Researcher: The target is a bacterial HicA family toxin from a type II toxin-antitoxin system: MSGHFPPLTCAEVKRILRTLGFEHRKGGSGSHEQWVKDEGGRRYKVTVDCPKAPFSPTLIASMARQAGVSKTAFYAARER

The starting antibody Fv, with heavy (H:) and light (L:) chains each numbered sequentially, is: VH: QVQLVQSGAEVKKPGSSVKVSCKASGGNFFAFARSWVRQAPGQGLEYLGWIRPVVDTTKYNEKFKGRVTITADKSTSTAYMELSSLRSEDTAVYYCARDSTTDRGERGMAYWGQGTMVTVSS VL: DVVMTQSPLSLPVTLGQPASISCRSSQSLLDDDGDNYLYWFQQRPGQSPRRLIYKASNRASGVPDRFSGSGSGTDFTLKISRVEAEDVGVYYCMQQFTEIATFGQGTKLEIK

Co-folded model of the target and the binder:
């Protein structure tokens, strides 16, 4: 099943982020949600714009980079 | 409840290697970094390096360059630290530690293993 | 490399009295979000280190409220409002602003 990266809903992305150890950051401005995680002396920040869901594989790749993981690892975390 | 359980004490000869294990339970092993810290008898804490198990990315304290290797086995939820070319000054308790999740994404080394005494002597 | 300097290194305290430990870093630990990557640990005799304070001023879960942290940038302080017998041990500050964490030398707290 090489290259099988379906679009994801906002709920699926949030579930993946929780599995990867991210927490939703309260506050801020606008409609964008920030999910944050501190690890290894670095803060990772992932922006989730739920109105744009279902998210394309391109947008998921961007979220994975923000999370400090590969696209493959991001999708693998969905198995929660 | 996150728990880190380390392998038992070791006695080693100079020039040899030691590999200490750190098995995690009660949490998401691969989502969080594992740090390694040591403490020589009567001395303070010294940071060795860390690994992100999700991507196998490592960083090492340059003081130990070439002698420390940190790895992780996701299938067993176990991190490893191997120190080679052992010297008497490497005699220390070796600790593993893990970051925690927080309500604002900020925590350093919240969970610690019990420590592993490594004695290097002739 | 970030150098962390603690003072004092030995701190004898009368039971019930306050205690204060200073930590200075060789560079600022303040990030763009206003967080200081400075942490305090307690190591009781024969035990692993225990985190007391994260991000300079936040008390970790389960830590008594007599412990407080303050400071920003390069200068930080751990305070114990009333020292108890169980507080005996060595206290360390640590920075995790850079990829490789560094610790202060430790402050040994003793009851006199």
């Amino acid at each position: 099943m090489s290259g099988h990266f379906p679009p994801l809903t906002c709920a699926e992305v949030k579930r993946i982020l929780r599995t990867l150890g991210f927490e939703h950051r309260k506050g801020g401005s606008g409609s964008h949600e920030q999910w944050v995680k501190d690890e290894g002396g670095r803060r990772y920040k992932v922006t989730v714009d739920c109105p744009k869901a279902p998210f394309s594989p391109t947008l998921i790749a961007s979220m994975a980079r923000q999370a400090g993981v590969s696209k493959t690892a991001f999708y693998a975390a969905r198995e929660r | 409840q996150v728990q880190l359980v380390q392998s038992g004490a070791e006695v080693k000869k100079p020039g040899s290697s030691v590999k200490v294990s750190c098995k995690a339970s009660g949490g998401n092993f691969f989502a969080f970094a594992r740090s390694w810290v040591r403490q020589a008898p009567g001395q303070g804490l010294e940071y060795l390096g860390w690994i992100r198990p999700v991507v196998d990315t490592t960083k090492y304290n340059e003081k130990f360059k070439g002698r420390v290797t940190i790895t992780a086995d996701k299938s067993t939820s176990t991190a490893y630290m191997e120190l080679s070319s052992l010297r008497s000054e490497d005699t220390a308790v070796y600790y593993c530690a893990r970051d925690s999740t927080t309500d604002r994404g900020e925590r350093g080394m919240a969970y610690w293993g019990q420590g592993t005494m490594v004695t290097v002597s002739s | 490399d970030v150098v962390m300097t603690q003072s004092p290194l030995s701190l004898p305290v009368t039971l019930g009295q306050p205690a204060s430990i200073s930590c200075r870093s060789s560079q600022s630990l303040l990030d763009d979000d206003g967080d200081n990557y400075l942490y305090w640990f307690q190591q009781r005799p024969g035990q692993s280190p225990r985190r007391l304070i994260y991000k300079a001023s936040n008390r970790a879960s389960g830590v008594p409220d007599r412990f407080s942290g303050s400071g920003s940038g390069t200068d930080f302080t751990l305070k114990i409002s009333r020292v108890e017998a169980e507080d005996v041990g060595v206290y360390y500050c640590m920075q995790q602003f850079t990829e490789i964490a560094t610790f202060g030398q430790g402050t040994k707290l003793e009851i006199k």

Modeller: All structures and outcomes here come from computational predictions of the interface, not from measurements.

Researcher: Might a candidate with L:D33S and L:K55R be expected to bind more poorly?

Modeller: Yes, poorer binding is expected, so the starting design stays as the reference. In CDR-L1, L:Asp33 forms salt bridges with target Arg25, Arg43 and Lys45, while L:Lys55 in CDR-L2 pairs with target Asp38. Losing the aspartate's charge is a plausible cause, but the mutations come together and the candidate cannot be reliably placed on the target.

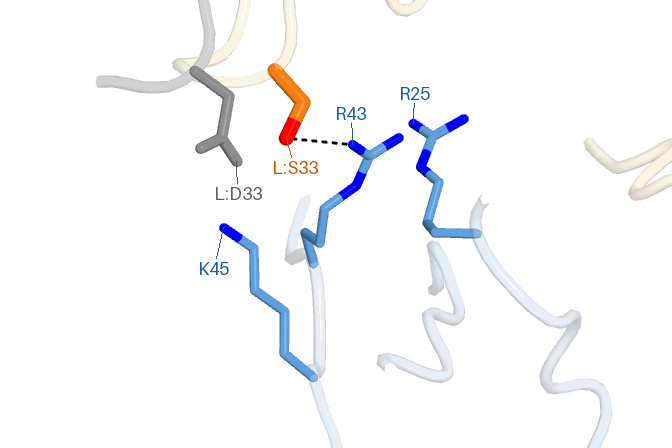
L:D33S beside target Arg25, Arg43 and Lys45, with the old side chain gray, the new one orange and target residues blue. Here and below, any dashes link polar atoms that lie close in one sampled model; some don't hold up in repeat predictions, and the text doesn't count them.

Researcher: Rank H:A31G plus H:G105S against the reference: which binds more strongly?

Modeller: Neither; they look equivalent in the prediction, and the reference stays. In CDR-H1, glycine keeps H:Ala31's backbone hydrogen bond to target Lys37 but lacks the methyl that rests on target Leu20. In CDR-H3, H:Ser105 gains a backbone hydrogen bond to target Glu23, while L:Asp31 and L:Tyr37 engage target Arg43. Gains and losses may cancel.

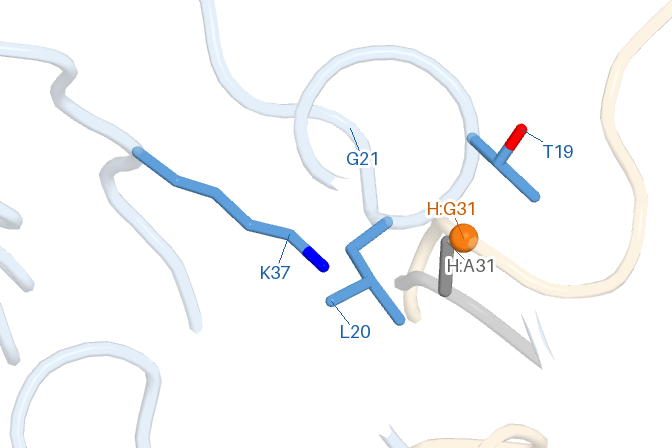
H:A31G with target Thr19, Leu20, Gly21 and Lys37.

Researcher: Compare H:A31V with the reference: which binds more tightly?

Modeller: The reference does, as modelled. No dependable bound arrangement emerges for the candidate. Branched valine may be too bulky where alanine fits against target Leu20.

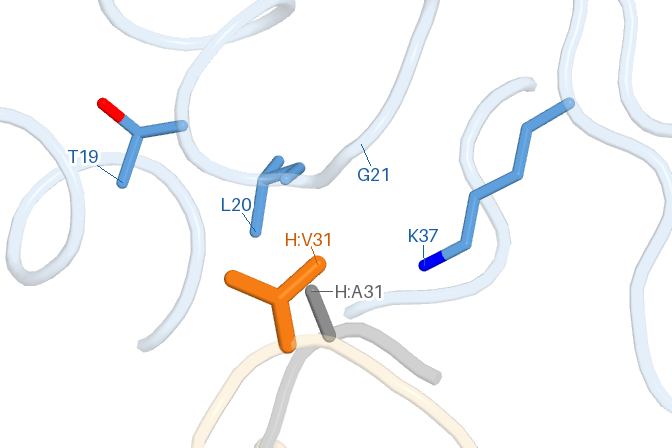
H:A31V near target Leu20 and Lys37.

Researcher: Following H:F32L and L:F97I, how does the binder compare?

Modeller: It is predicted to bind worse than the reference. H:Phe32 in CDR-H1 lies against target Gly21 and Lys37, whereas L:Phe97 in CDR-L3 only grazes target Gly41. A flat ring may cover the surface around Gly21 better than leucine can, but the new contacts are uncertain and neither mutation is isolated.

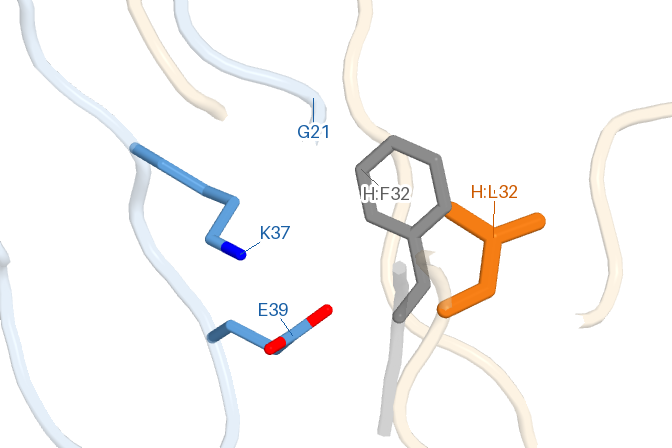
H:F32L with target Gly21, Lys37 and Glu39.

Researcher: Does H:G105R make it bind better?

Modeller: No, predicted binding is worse. H:Gly105 makes only glancing contact with target Glu23. Arginine might seem a good partner for that acid, yet the candidate finds no convincing placement. The loop may not accommodate so large a residue.

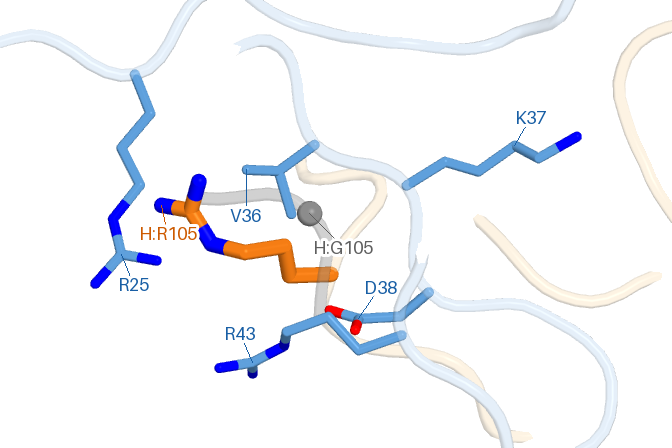
H:G105R with target Arg25, Val36, Lys37, Asp38 and Arg43.

Researcher: If a candidate with H:D103S and H:E106D were built, would it beat the reference?

Modeller: Probably not; they are predicted to be even, so neither mutation is kept. In CDR-H3, H:Asp103 only brushes target Glu23, while serine makes a backbone hydrogen bond to it. Neither acid at H:106 holds a lasting contact. L:Asp31 and L:Tyr37 again engage target Arg43, without evident net benefit.

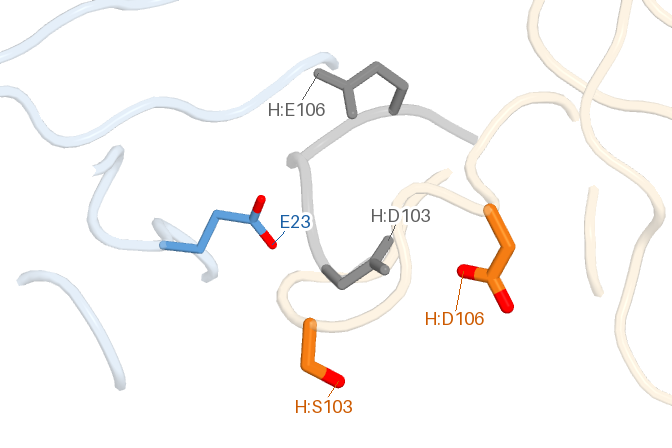
H:D103S and H:E106D near target Glu23, with the reference overlaid on the candidate's pose.

Researcher: Might H:A31D with H:R52W be expected to weaken binding?

Modeller: Yes, weaker binding is expected. H:Arg52 in CDR-H2 forms a salt bridge with target Glu39 and hydrogen bonds to target Tyr44 and the Gly68 backbone. Tryptophan cannot supply that charge, and H:Asp31 would put an acid beside hydrophobic target Leu20. Either could hurt, but there is no trustworthy complex to tell them apart.

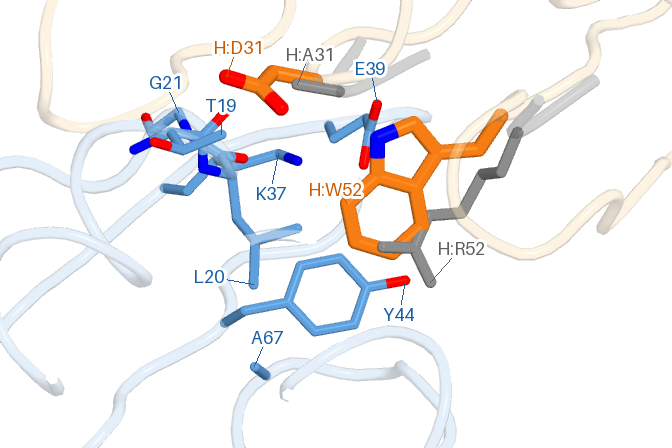
H:R52W and H:A31D laid onto the reference pose, near target Leu20, Lys37, Glu39 and Tyr44.

Researcher: Rank H:D99E plus L:Y37F against the reference: which is stronger?

Modeller: The candidate is predicted to be far stronger and becomes the reference. In CDR-H3, the longer H:Glu99 keeps aspartate's hydrogen bond to the target Gly40 backbone. In CDR-L1, L:Tyr37 only skims target Asp38 and Arg43, whereas phenylalanine settles against Asp38. L:Asp31 also gains a salt bridge to target Arg43, though that appears in the neutral candidates too. Removing the hydroxyl may let the ring sit closer, or glutamate may reach its partner more comfortably; the credit belongs to the pair.

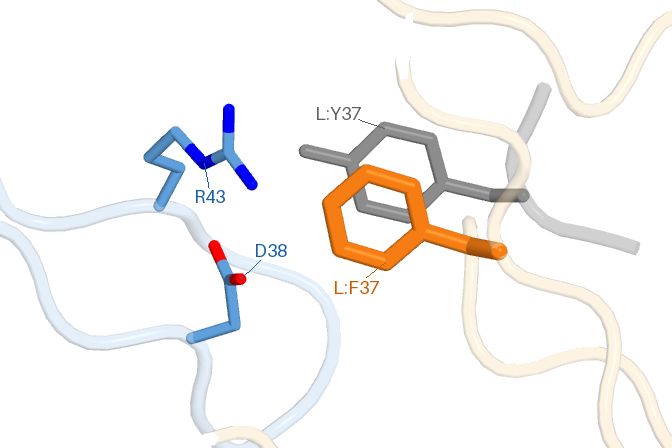
L:Y37F with target Asp38 and Arg43.

Researcher: Compare H:V55M with this new reference: which binds more tightly?

Modeller: The candidate does in the prediction, so H:V55M is carried forward too. H:Val55 in CDR-H2 contacts target Val69; methionine keeps that contact and extends to Ser70. Its longer, flexible side chain probably follows this target loop better. Elsewhere, H:Phe30 gains contact with target Thr19, while H:Arg52 loses its packing against target Tyr44.

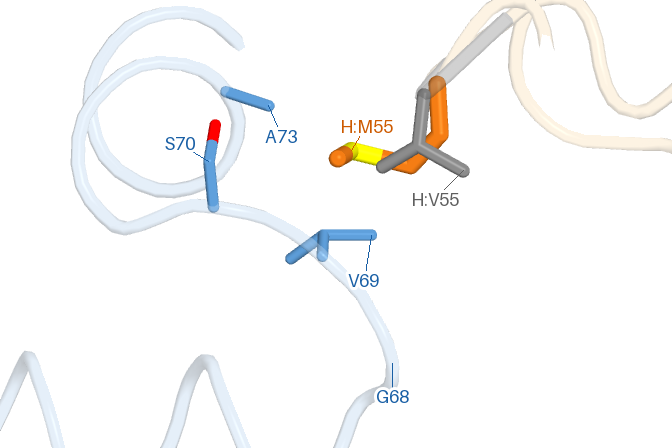
H:V55M with target Gly68, Val69, Ser70 and Ala73.

Researcher: Following H:F30I and H:G105T, how does binding compare?

Modeller: It is predicted to be far worse. H:Phe30 in CDR-H1 spans target Thr19, Ala77 and Arg80, but the smaller isoleucine reaches only Arg80. Neither glycine nor threonine at H:105 has a stable contact here, and L:Asp35 loses its salt bridge to target Arg25. The missing ring may matter, but either mutation could be responsible.

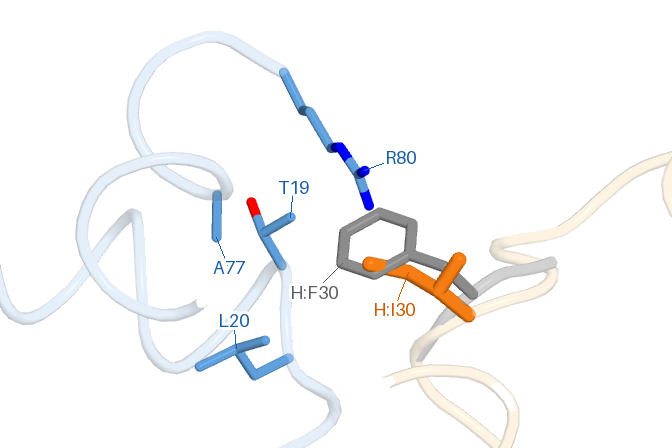
H:F30I with target Thr19, Leu20, Ala77 and Arg80.

Researcher: Does H:G105T alone improve binding?

Modeller: No, computed binding is far worse. Threonine gains contact with target Val36, but H:Phe30 leaves target Ala77, L:Asp35 loses target Arg25, and H:Arg107 approaches the like-charged target Arg43. With serine apparently tolerated and arginine not, I infer that this position needs a small residue, and that threonine's branching distorts the loop.

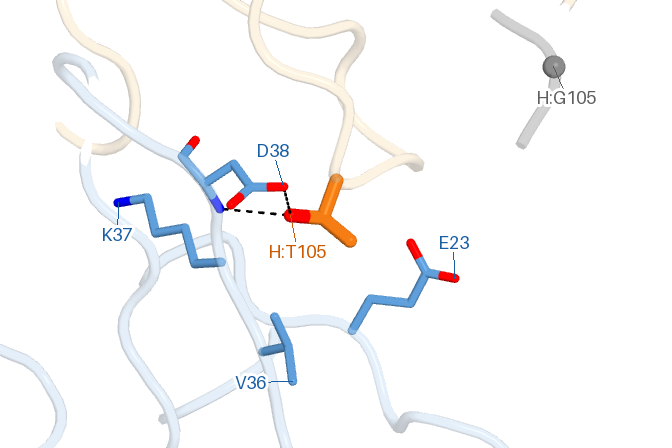
H:G105T near target Glu23, Val36, Lys37 and Asp38, with the reference overlaid on the candidate's pose.

Researcher: If built, would H:F30I with H:R104Y beat the reference?

Modeller: Probably not; it is expected to fall short. In CDR-H3, H:Arg104 hardly meets target Glu23, while tyrosine makes a backbone hydrogen bond to it and lies against target Arg25 and Val36. However, H:Ile30 holds none of phenylalanine's contacts, and L:Asp35 again loses target Arg25. Those losses may outweigh the gains.

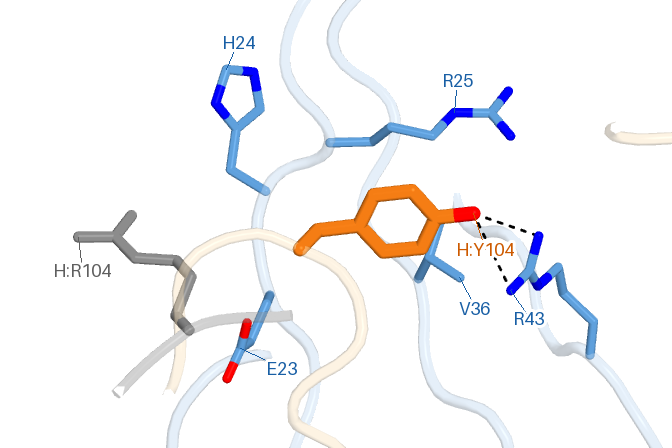
H:R104Y near target Glu23, Arg25 and Val36, with the reference overlaid on the candidate's pose.

Researcher: Might H:A31G with H:T102G bind more poorly?

Modeller: Yes, poorer binding is expected. H:Thr102 in CDR-H3 rests against target Glu23 and hydrogen bonds to it, whereas glycine scarcely reaches it. H:Gly31 gives up target Leu20, H:Phe30 loses target Thr19, and H:Glu99 comes near another acid, target Glu39. Both mutations remove contacting side chains and may loosen their loops.

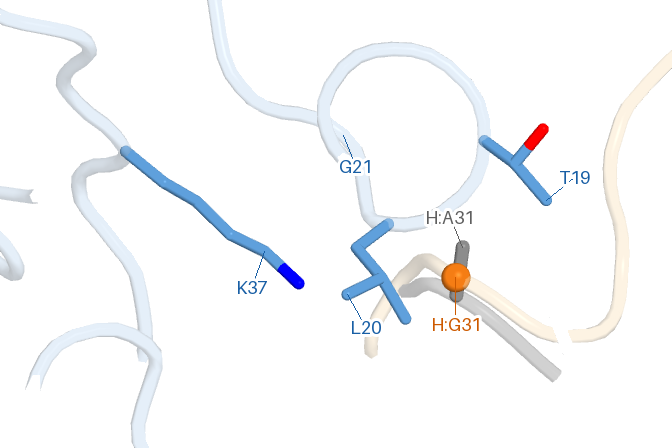
H:A31G beside target Thr19, Leu20, Gly21 and Lys37.

Researcher: Rank H:D103V against the reference: which binds more strongly?

Modeller: The reference, by a large predicted margin. Both residues only brush target Glu23. H:Arg52 gains packing against target Glu39 and L:Asp35 loses target Arg25, but milder setbacks share those shifts, so the contacts do not explain the size of this drop.

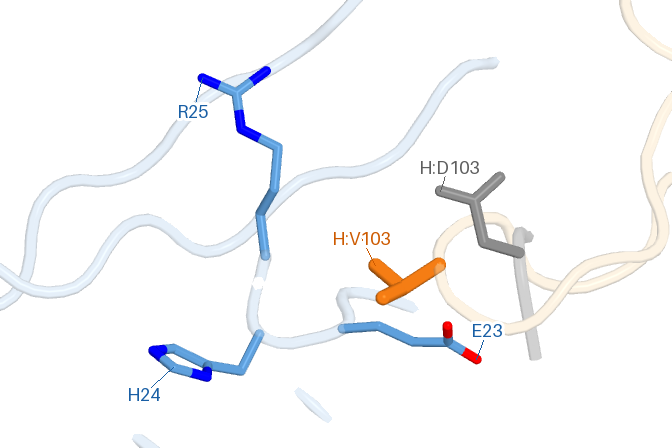
H:D103V with target Glu23, His24 and Arg25.

Researcher: Compare H:R104Y plus H:G105T with the reference: which binds more tightly?

Modeller: The reference does, and by far, as modelled. H:Tyr104 makes fuller contact with target Glu23 than arginine does, and H:Thr105 grazes target Asp38. Meanwhile H:Phe30 loses target Thr19 and Ala77, and L:Asp35 loses target Arg25. H:G105T alone gives a large predicted loss, and tyrosine does not rescue it.

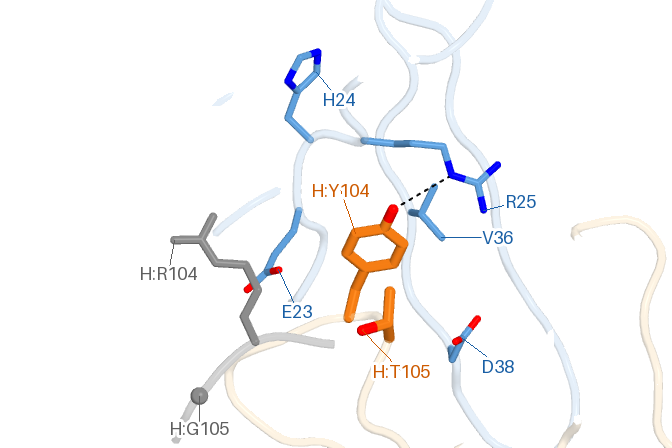
H:R104Y and H:G105T near target Glu23, Arg25, Val36 and Asp38, with the reference overlaid on the candidate's pose.

Researcher: Following H:A31G alone, how does the binder compare?

Modeller: It is predicted to bind worse. The backbone hydrogen bond to target Lys37 survives, but contact with target Leu20 goes, H:Phe30 loses target Thr19, and L:Asp35 loses target Arg25. Alanine's methyl seems to help seat CDR-H1. The earlier even result may reflect compensation by H:G105S or the different reference.

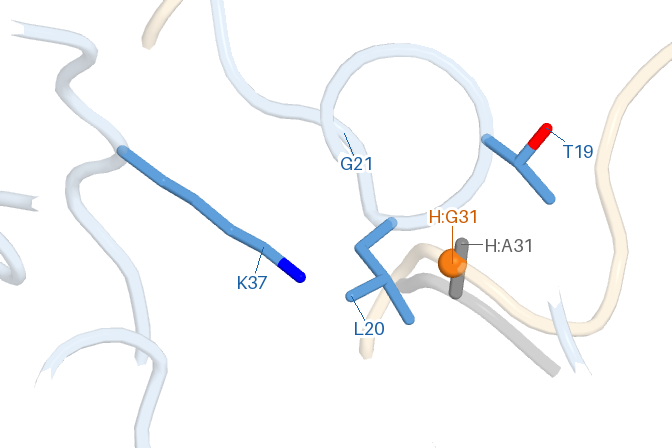
H:A31G near target Thr19, Leu20, Gly21 and Lys37.

Researcher: Which design is best overall?

Modeller: The one carrying H:V55M, H:D99E and L:Y37F. It is predicted to bind far better than the start, with moderate confidence in its modelled interface. Its sequence is: VH: QVQLVQSGAEVKKPGSSVKVSCKASGGNFFAFARSWVRQAPGQGLEYLGWIRPVMDTTKYNEKFKGRVTITADKSTSTAYMELSSLRSEDTAVYYCARESTTDRGERGMAYWGQGTMVTVSS VL: DVVMTQSPLSLPVTLGQPASISCRSSQSLLDDDGDNFLYWFQQRPGQSPRRLIYKASNRASGVPDRFSGSGSGTDFTLKISRVEAEDVGVYYCMQQFTEIATFGQGTKLEIK

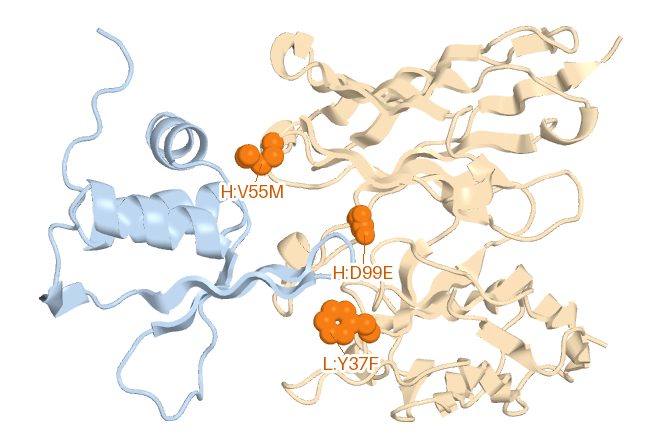
The whole final complex, with the target pale blue, the binder pale orange and the side chains changed by H:V55M, H:D99E and L:Y37F as orange spheres.

Researcher: What does this target want from a binder?

Modeller: The predictions favor matched charges: acids at L:31, L:33 and L:35 facing the target's basic patch of Arg25, Arg43 and Lys45, with L:Lys55 opposite target Asp38 and H:Arg52 opposite target Glu39.

They also favor closely fitted packing. That means aromatic rings at H:30 and H:32 flanking an alanine at H:31, along target Thr19 to Gly21, and a long, flexible hydrophobic residue at H:55 against target Val69 and Ser70. L:Phe37 on target Asp38 and H:Glu99 bonding to target Gly40 are favored as a pair, while H:Thr102 supplies a polar partner for target Glu23.

They argue against shrinking or enlarging H:Ala31, putting valine at H:103, or putting threonine or arginine at H:105. Those CDR-H3 positions hardly touch the target, yet seem to need a polar residue at H:103 and a small one at H:105, even when a bulkier side chain offers a new contact.